Engineer: A tyrosine sits on a target helix, with an arginine one turn away and small alanines close by. The target is a ROK family protein from an unclassified Caloramator, possibly just one domain.

Target sequence: MTIHELSLMGDERAICAINRAAEYLGLAVANLINTFNPQLIVLGGDLIDVNDYYLNGTIENAKKYALPDLYESCTIKRADTKGDAIIKGATVLVLDNLFDNI

Starting minibinder, 85 residues: SNGIVDQIVDHPINVIRSLISAVVKKLEKKGQGKKAKRFGKSSLQKLDNAIKAIDNIDPDDSDARIDAAFALLFSIIDDAKEALH

Folding the sequences together gives this model.
């Protein structure tokens, strides 16, 4: 049984783990925003793709730690499954715009 | 319990792989192929060493294993900043 399925059933350990992961991933996203001033960050992975609580928690934590002006100029969205995009685990970055401001 | 922690430890590792690939591609587009190769090899070596270090941490010490994975991610973000200057 996946962590996603457990969280939907109200399993407290799965929900706590997702909250903790969202805090860490959100902090990582905020660090990318603050370091690179990107216009777009795309998140993907097995859990991000299916669990809106994880995605939204990640975005909320990114907002908390990112510089406000940089956060507001950055779009954070879920990866599209079209084409040959390979997404494993939690995260894929769309990085062309990430580095245009450097 | 350990299954949940393993899934969370994989998150920063996947971010690291994506970031390494993206930095290498950016450096190659800038005509900095030598720098791209050096960054890629150095970063993948850091990743391999960190995975081995995490494997040596007590499997029941979930906090330490997760902290180590994210510490590597932040280190690679710093390396990417330097490489792209």
């Amino acid at each position: 049984m996946t962590i996603h399925e457990l969280s939907l059933m109200g399993d407290e350990r799965a929900i706590c783990a997702i909250n903790r992961a969202a805090e860490y991933l959100g902090l990582a996203v905020a660090n990318l925003i603050n370091t690179f001033n990107p216009q777009l960050i795309v998140l993907g992975g097995d859990l991000i793709d299916v669990n809106d609580y994880y995605l939204n928690g990640t975005i909320e934590n990114a907002k908390k730690y990112a510089l406000p002006d940089l956060y507001e100029s950055c779009t954070i969205k879920r990866a599209d499954t079209k084409g040959d995009a390979i997404i494993k685990g939690a995260t894929v970055l769309v990085l062309d715009n990430l580095f245009d401001n450097i | 319990s350990n299954g949940i922690v393993d899934q969370i430890v994989d998150h920063p590792i996947n971010v690291i792989r994506s970031l390494i690939s993206a930095v290498v591609k950016k450096l190659e587009k800038k005509g900095q192929g030598k720098k791209a190769k050096r960054f890629g090899k150095s970063s993948l070596q850091k990743l391999d060493n960190a995975i081995k270090a995490i494997d040596n941490i007590d499997p029941d010490d979930s906090d330490a294993r997760i902290d180590a994975a994210f510490a590597l991610l932040f280190s690679i973000i710093d390396d990417a900043k330097e490489a792209l200057h």

How does the binder meet that tyrosine?

Analyst: Its third helix lies against it, target Y24, while its first helix runs alongside. Every structure and outcome here is computed, with no experiment behind it.

Engineer: Take the binder mutation L84N. Late in helix 3, L84 rests on target F36, F99 and I102.

Analyst: Predicted affinity increases greatly, and this mutant becomes the working design. N84 keeps F36 and F99 but loses I102. A polar residue may suit the helix end, though the contacts don't explain the gain.

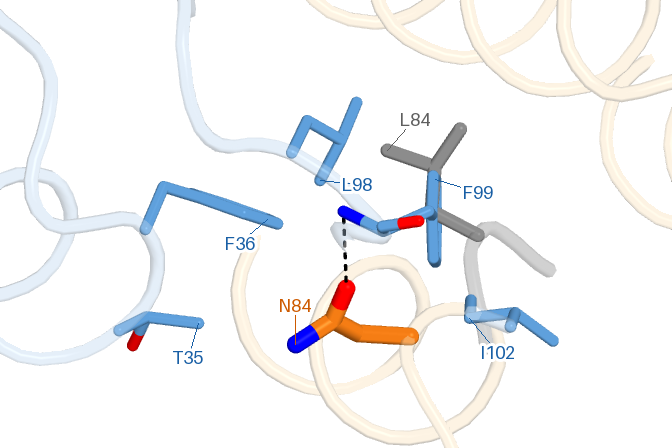
L84N beside target F36, F99 and I102, with the old side chain gray, the new one orange and target residues blue. Dashes in these pictures mark polar contacts in a single prediction; the text follows the consensus of the predictions, so the two can differ.

Engineer: What about L27Q with F70L? Binder L27, in helix 1, grazes target F99, while F70, in helix 3, covers target A21, Y24 and L25.

Analyst: The pair scores far below the working design. No reliable binding pose emerges. Leucine may underfill the ring's place, but either mutation could be responsible.

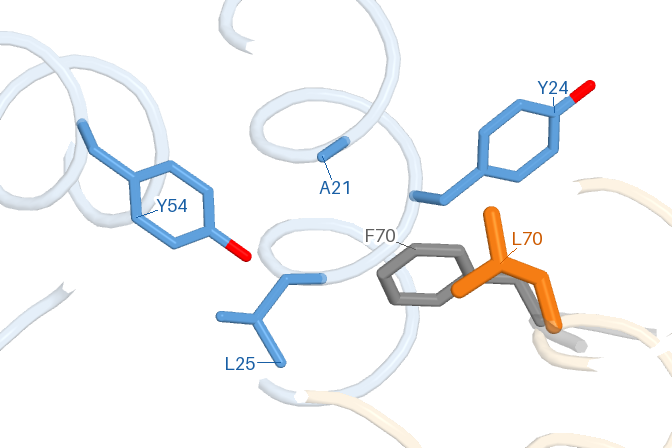
F70L near target A21, Y24 and L25.

Engineer: And D63R? This helix 3 aspartate forms a salt bridge with target R20.

Analyst: It is expected to reduce affinity sharply. The binder's placement becomes uncertain, probably because two positive charges now face each other.

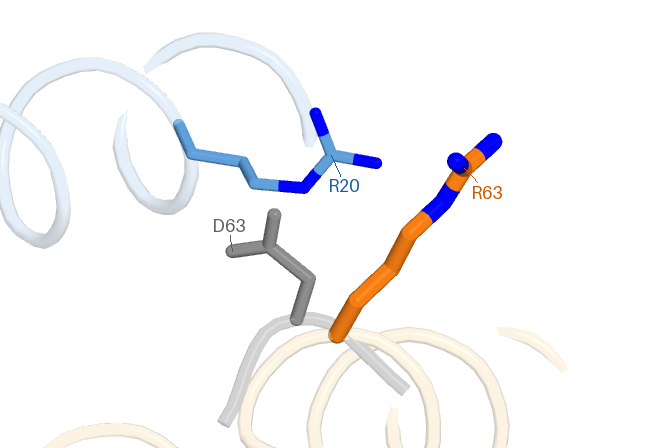
D63R opposite target R20.

Engineer: A turn along comes D67L. D67 also pairs with target R20, and both touches and hydrogen-bonds to Y24.

Analyst: Predicted affinity decreases steeply. L67 still touches Y24 but makes neither polar bond, and binder D63 and I66 stop packing against R20. Binder H11 gains target L25, which apparently cannot make up for the carboxylate.

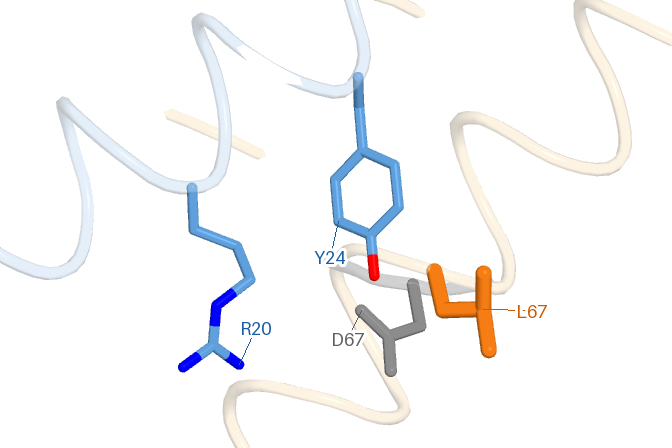
D67L beside target R20 and Y24.

Engineer: How about F70I with A80G? F70 sits on target A21, Y24 and L25, and A80, further along helix 3, touches target F36.

Analyst: This mutant scores well below the working design and has no dependable pose. Isoleucine lacks the flat ring and glycine can loosen a helix, so both are suspects.

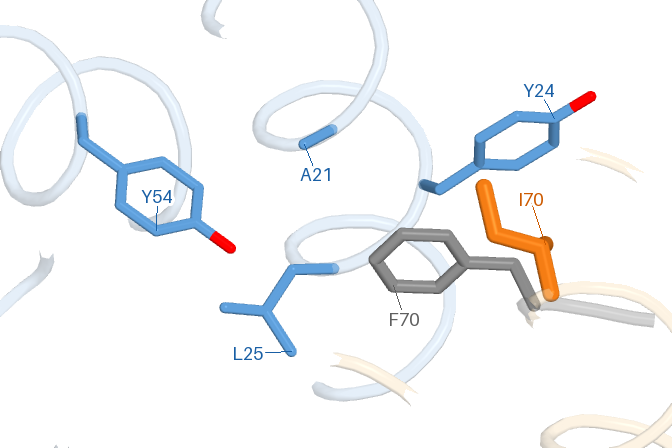
F70I, laid onto the earlier design's pose, near target A21, Y24 and L25.

Engineer: Suppose F70L, at that same patch, comes with N14E. N14, in helix 1, touches target A90.

Analyst: Together they are expected to reduce affinity greatly. The pose is again unresolved. Every mutant lacking F70 fares badly, suggesting the ring matters, although it never changes alone.

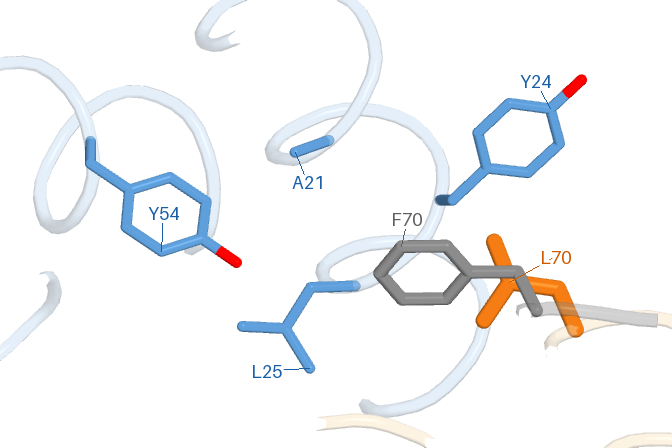
F70L among target A21, Y24, L25 and Y54.

Engineer: Now F74N with H85M. F74, in helix 3, lies on target Y24, L27 and A28, while terminal H85 has no lasting contact.

Analyst: Predicted affinity decreases heavily. There is no trustworthy pose to inspect. A small polar amide plausibly suits that hydrophobic patch poorly, but H85M may contribute.

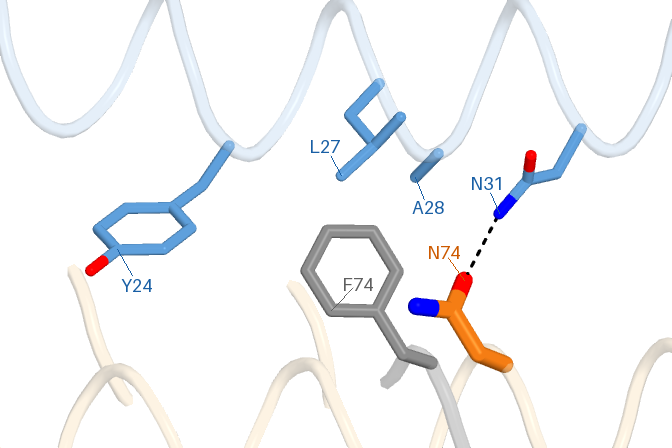
F74N near target Y24, L27 and A28.

Engineer: What of its neighbor, with L73F? L73 rests against target A28.

Analyst: That scores far below the working design. The binder finds no settled position, perhaps because the helices meet too closely here for a ring.

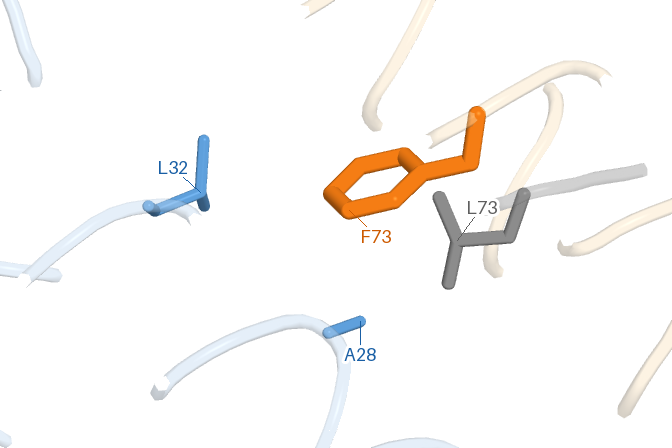
L73F beside target A28 and L32.

Engineer: In helix 1, consider I8Y. I8 nestles among target I3, A17, I18, A21 and L47.

Analyst: A large decrease in affinity is predicted. No convincing pose remains. Tyrosine is probably too long, and its hydroxyl too polar, for this aliphatic pocket.

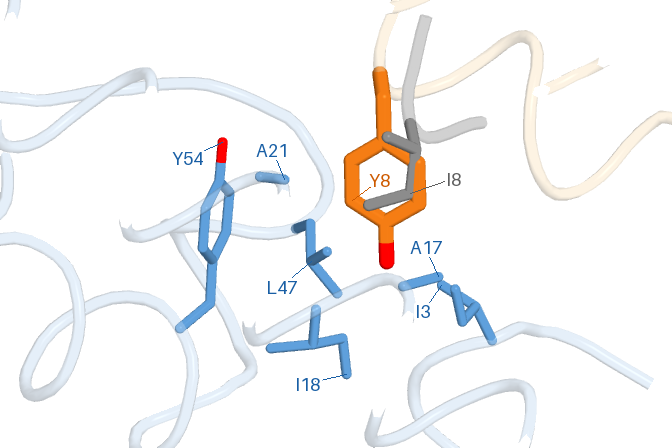
I8Y among target I3, A17, I18, A21 and L47.

Engineer: What does F74P do, replacing the ring on target Y24, L27 and A28?

Analyst: It is expected to reduce affinity severely. P74 holds no stable contact, and binder H11 loses its hydrogen bond to the backbone of target G44. Proline likely distorts helix 3 as well as vacating the patch.

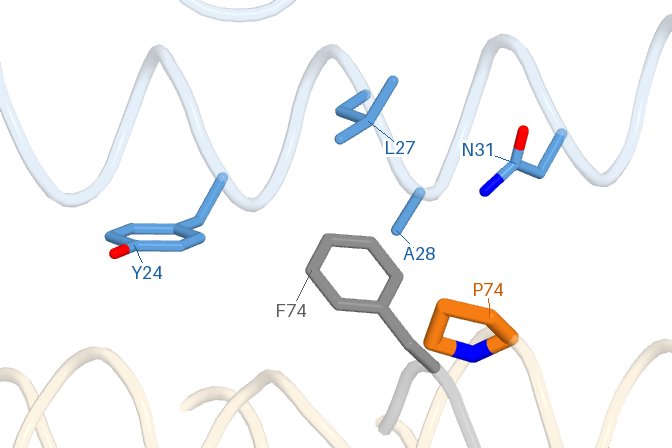
F74P near target Y24, L27 and A28.

Engineer: Take L27Y with K30E, both in helix 1. Binder L27 brushes target F99, while K30 leans on F99 and hydrogen-bonds to its backbone.

Analyst: The combination scores far below the working design. Neither new residue stays in contact, and binder V23 also loses F99. Glutamate cannot donate lysine's hydrogen bond, which may matter, but tyrosine's bulk could too.

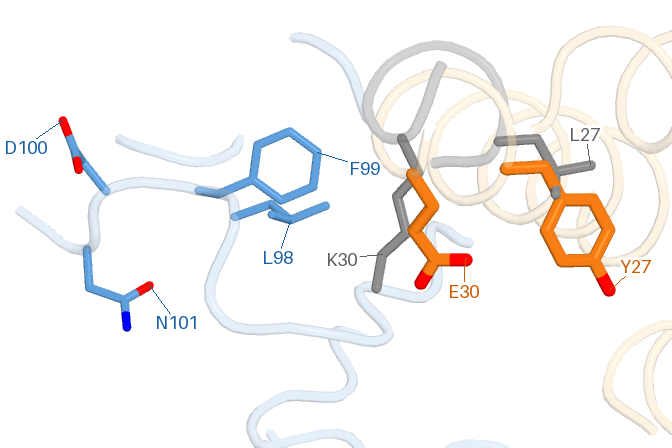
K30E and L27Y near target L98, F99, D100 and N101.

Engineer: And N14W, where the asparagine touches target A90?

Analyst: Predicted affinity decreases. W14 reaches only that same alanine, while binder V23 loses target F99. The bulk may shift helix 1 without finding anything new to grip.

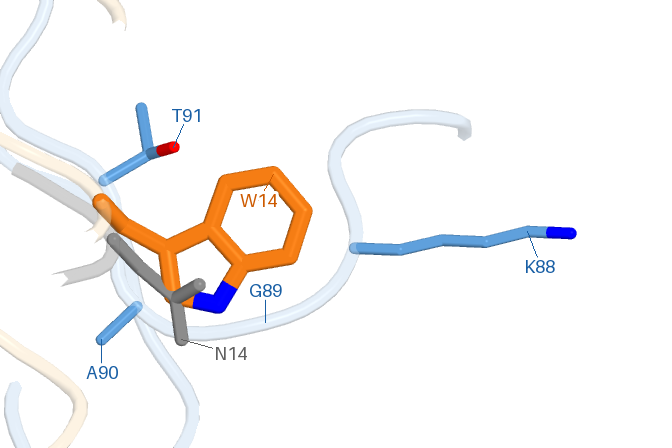
N14W beside target G89, A90 and T91.

Engineer: What about A22L with N56K? A22, in helix 1, skims target L95 and L98. N56, in helix 2, has no persistent contact.

Analyst: The pair is expected to enhance affinity, and both join the working design. L22 only grazes target L93, K56 stays off the interface, and binder V23 and K26 lose target F99. Leucine might suit these hydrophobic surroundings, but the contacts don't account for the gain, and neither mutation can claim it alone.

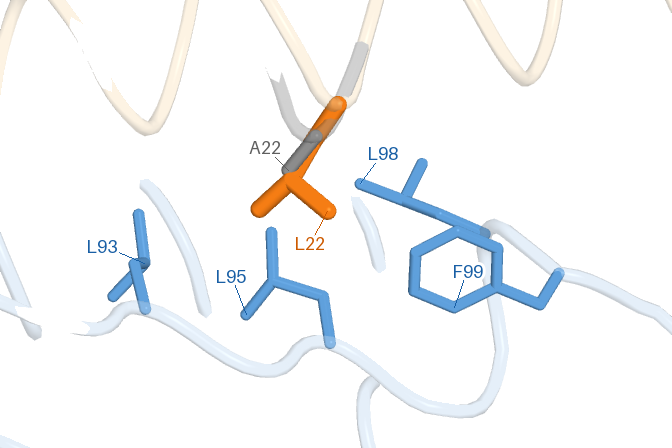
A22L near target L93, L95, L98 and F99.

Engineer: Then I16T, at a helix 1 position with no regular target contact?

Analyst: It scores above the working design and is carried forward. T16 stays clear of the target too. Binder I8 and H11 gain target A17 and I48 respectively, while binder Q7 loses its hydrogen bond to the target I3 backbone and I77 loses target N31. The effect is presumably indirect, perhaps a resettling of helix 1.

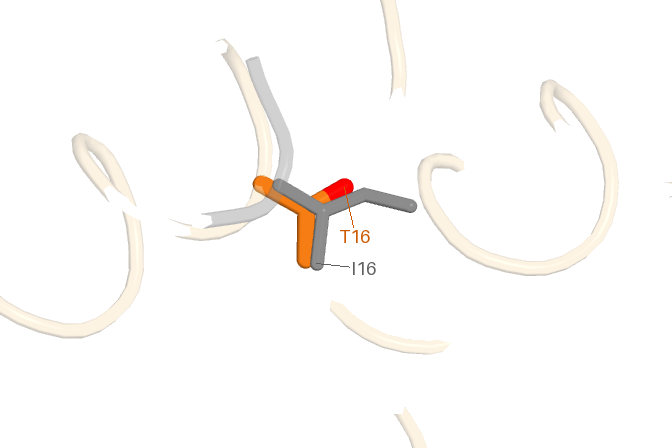
I16T, with no target residue close enough to be drawn.

Engineer: How does D67K with F74Y fare? D67 bonds to target R20 and Y24, and F74 covers target Y24, L27 and A28.

Analyst: Predicted affinity decreases. Y74 keeps the packing and adds a hydrogen bond to the Y24 backbone, but K67 loses the salt bridge and hardly reaches Y24. Binder I66 slips off target A17 and R20, and I8 off target L47, though I77 regains target N31. Given D67L, the missing acid is the likelier cause, but the pair leaves that unsettled.

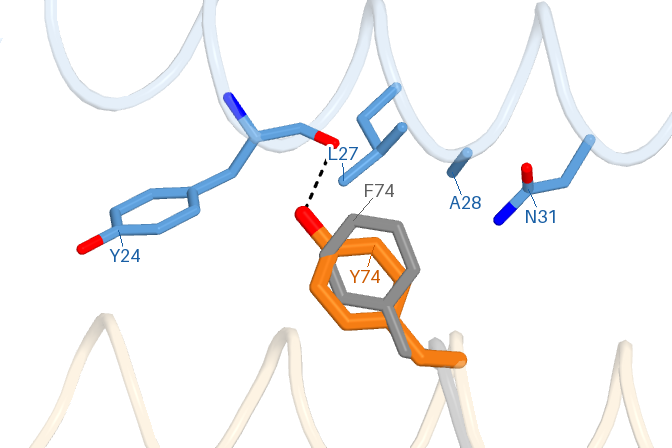
F74Y beside target Y24, L27 and A28.

Engineer: And F74L alone, on that same patch?

Analyst: Predicted affinity is essentially unchanged, so the working design keeps F74. L74 loses target Y24 but holds L27 and A28. A helix-friendly hydrophobic side chain seems sufficient here.

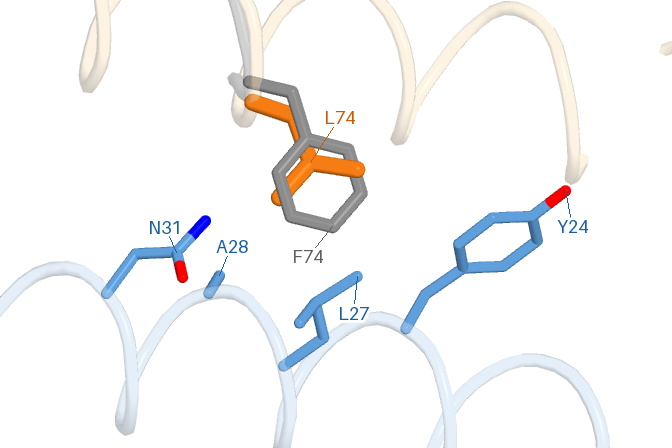
F74L near target Y24, L27 and A28.

Engineer: Which design comes out best overall?

Analyst: The one carrying I16T, A22L, N56K and L84N. It scores far above the start, with a confidently predicted interface in which L22 now rests on target V94 and L98.

Final sequence: SNGIVDQIVDHPINVTRSLISLVVKKLEKKGQGKKAKRFGKSSLQKLDNAIKAIDKIDPDDSDARIDAAFALLFSIIDDAKEANH

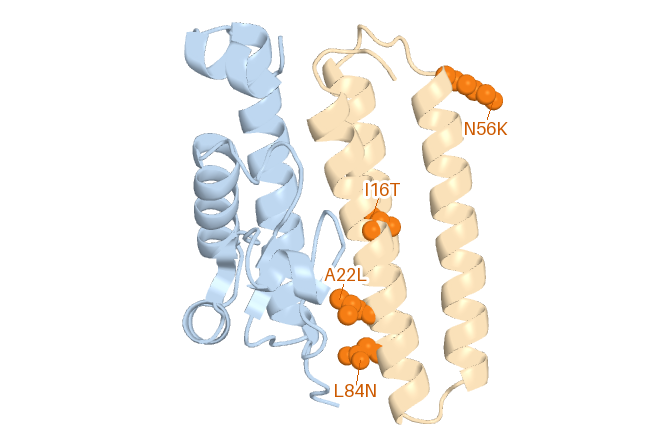
The final complex, with the target pale blue, the binder pale orange and side chains that differ from the start as orange spheres.

Engineer: So what does this target want from a binder?

Analyst: The predictions favor acids at binder positions 63 and 67, facing target R20, with 67 also hydrogen-bonding to Y24. They favor hydrophobic packing beside these: isoleucine at 8 in the pocket around target A17 and L47, leucine at 73 against A28, phenylalanine or leucine at 74 and, less certainly, phenylalanine at 70 over A21 and L25. Binder H11 supplies hydrogen bonds to target G44 and Y54, though no mutant tests it. Toward the edges, asparagine at 84 and threonine at 16 are preferred, as is L22 together with K56. The predictions argue against positive charge opposite R20, losing the acid at 67, large rings at 8, 14 or 73, and proline within helix 3.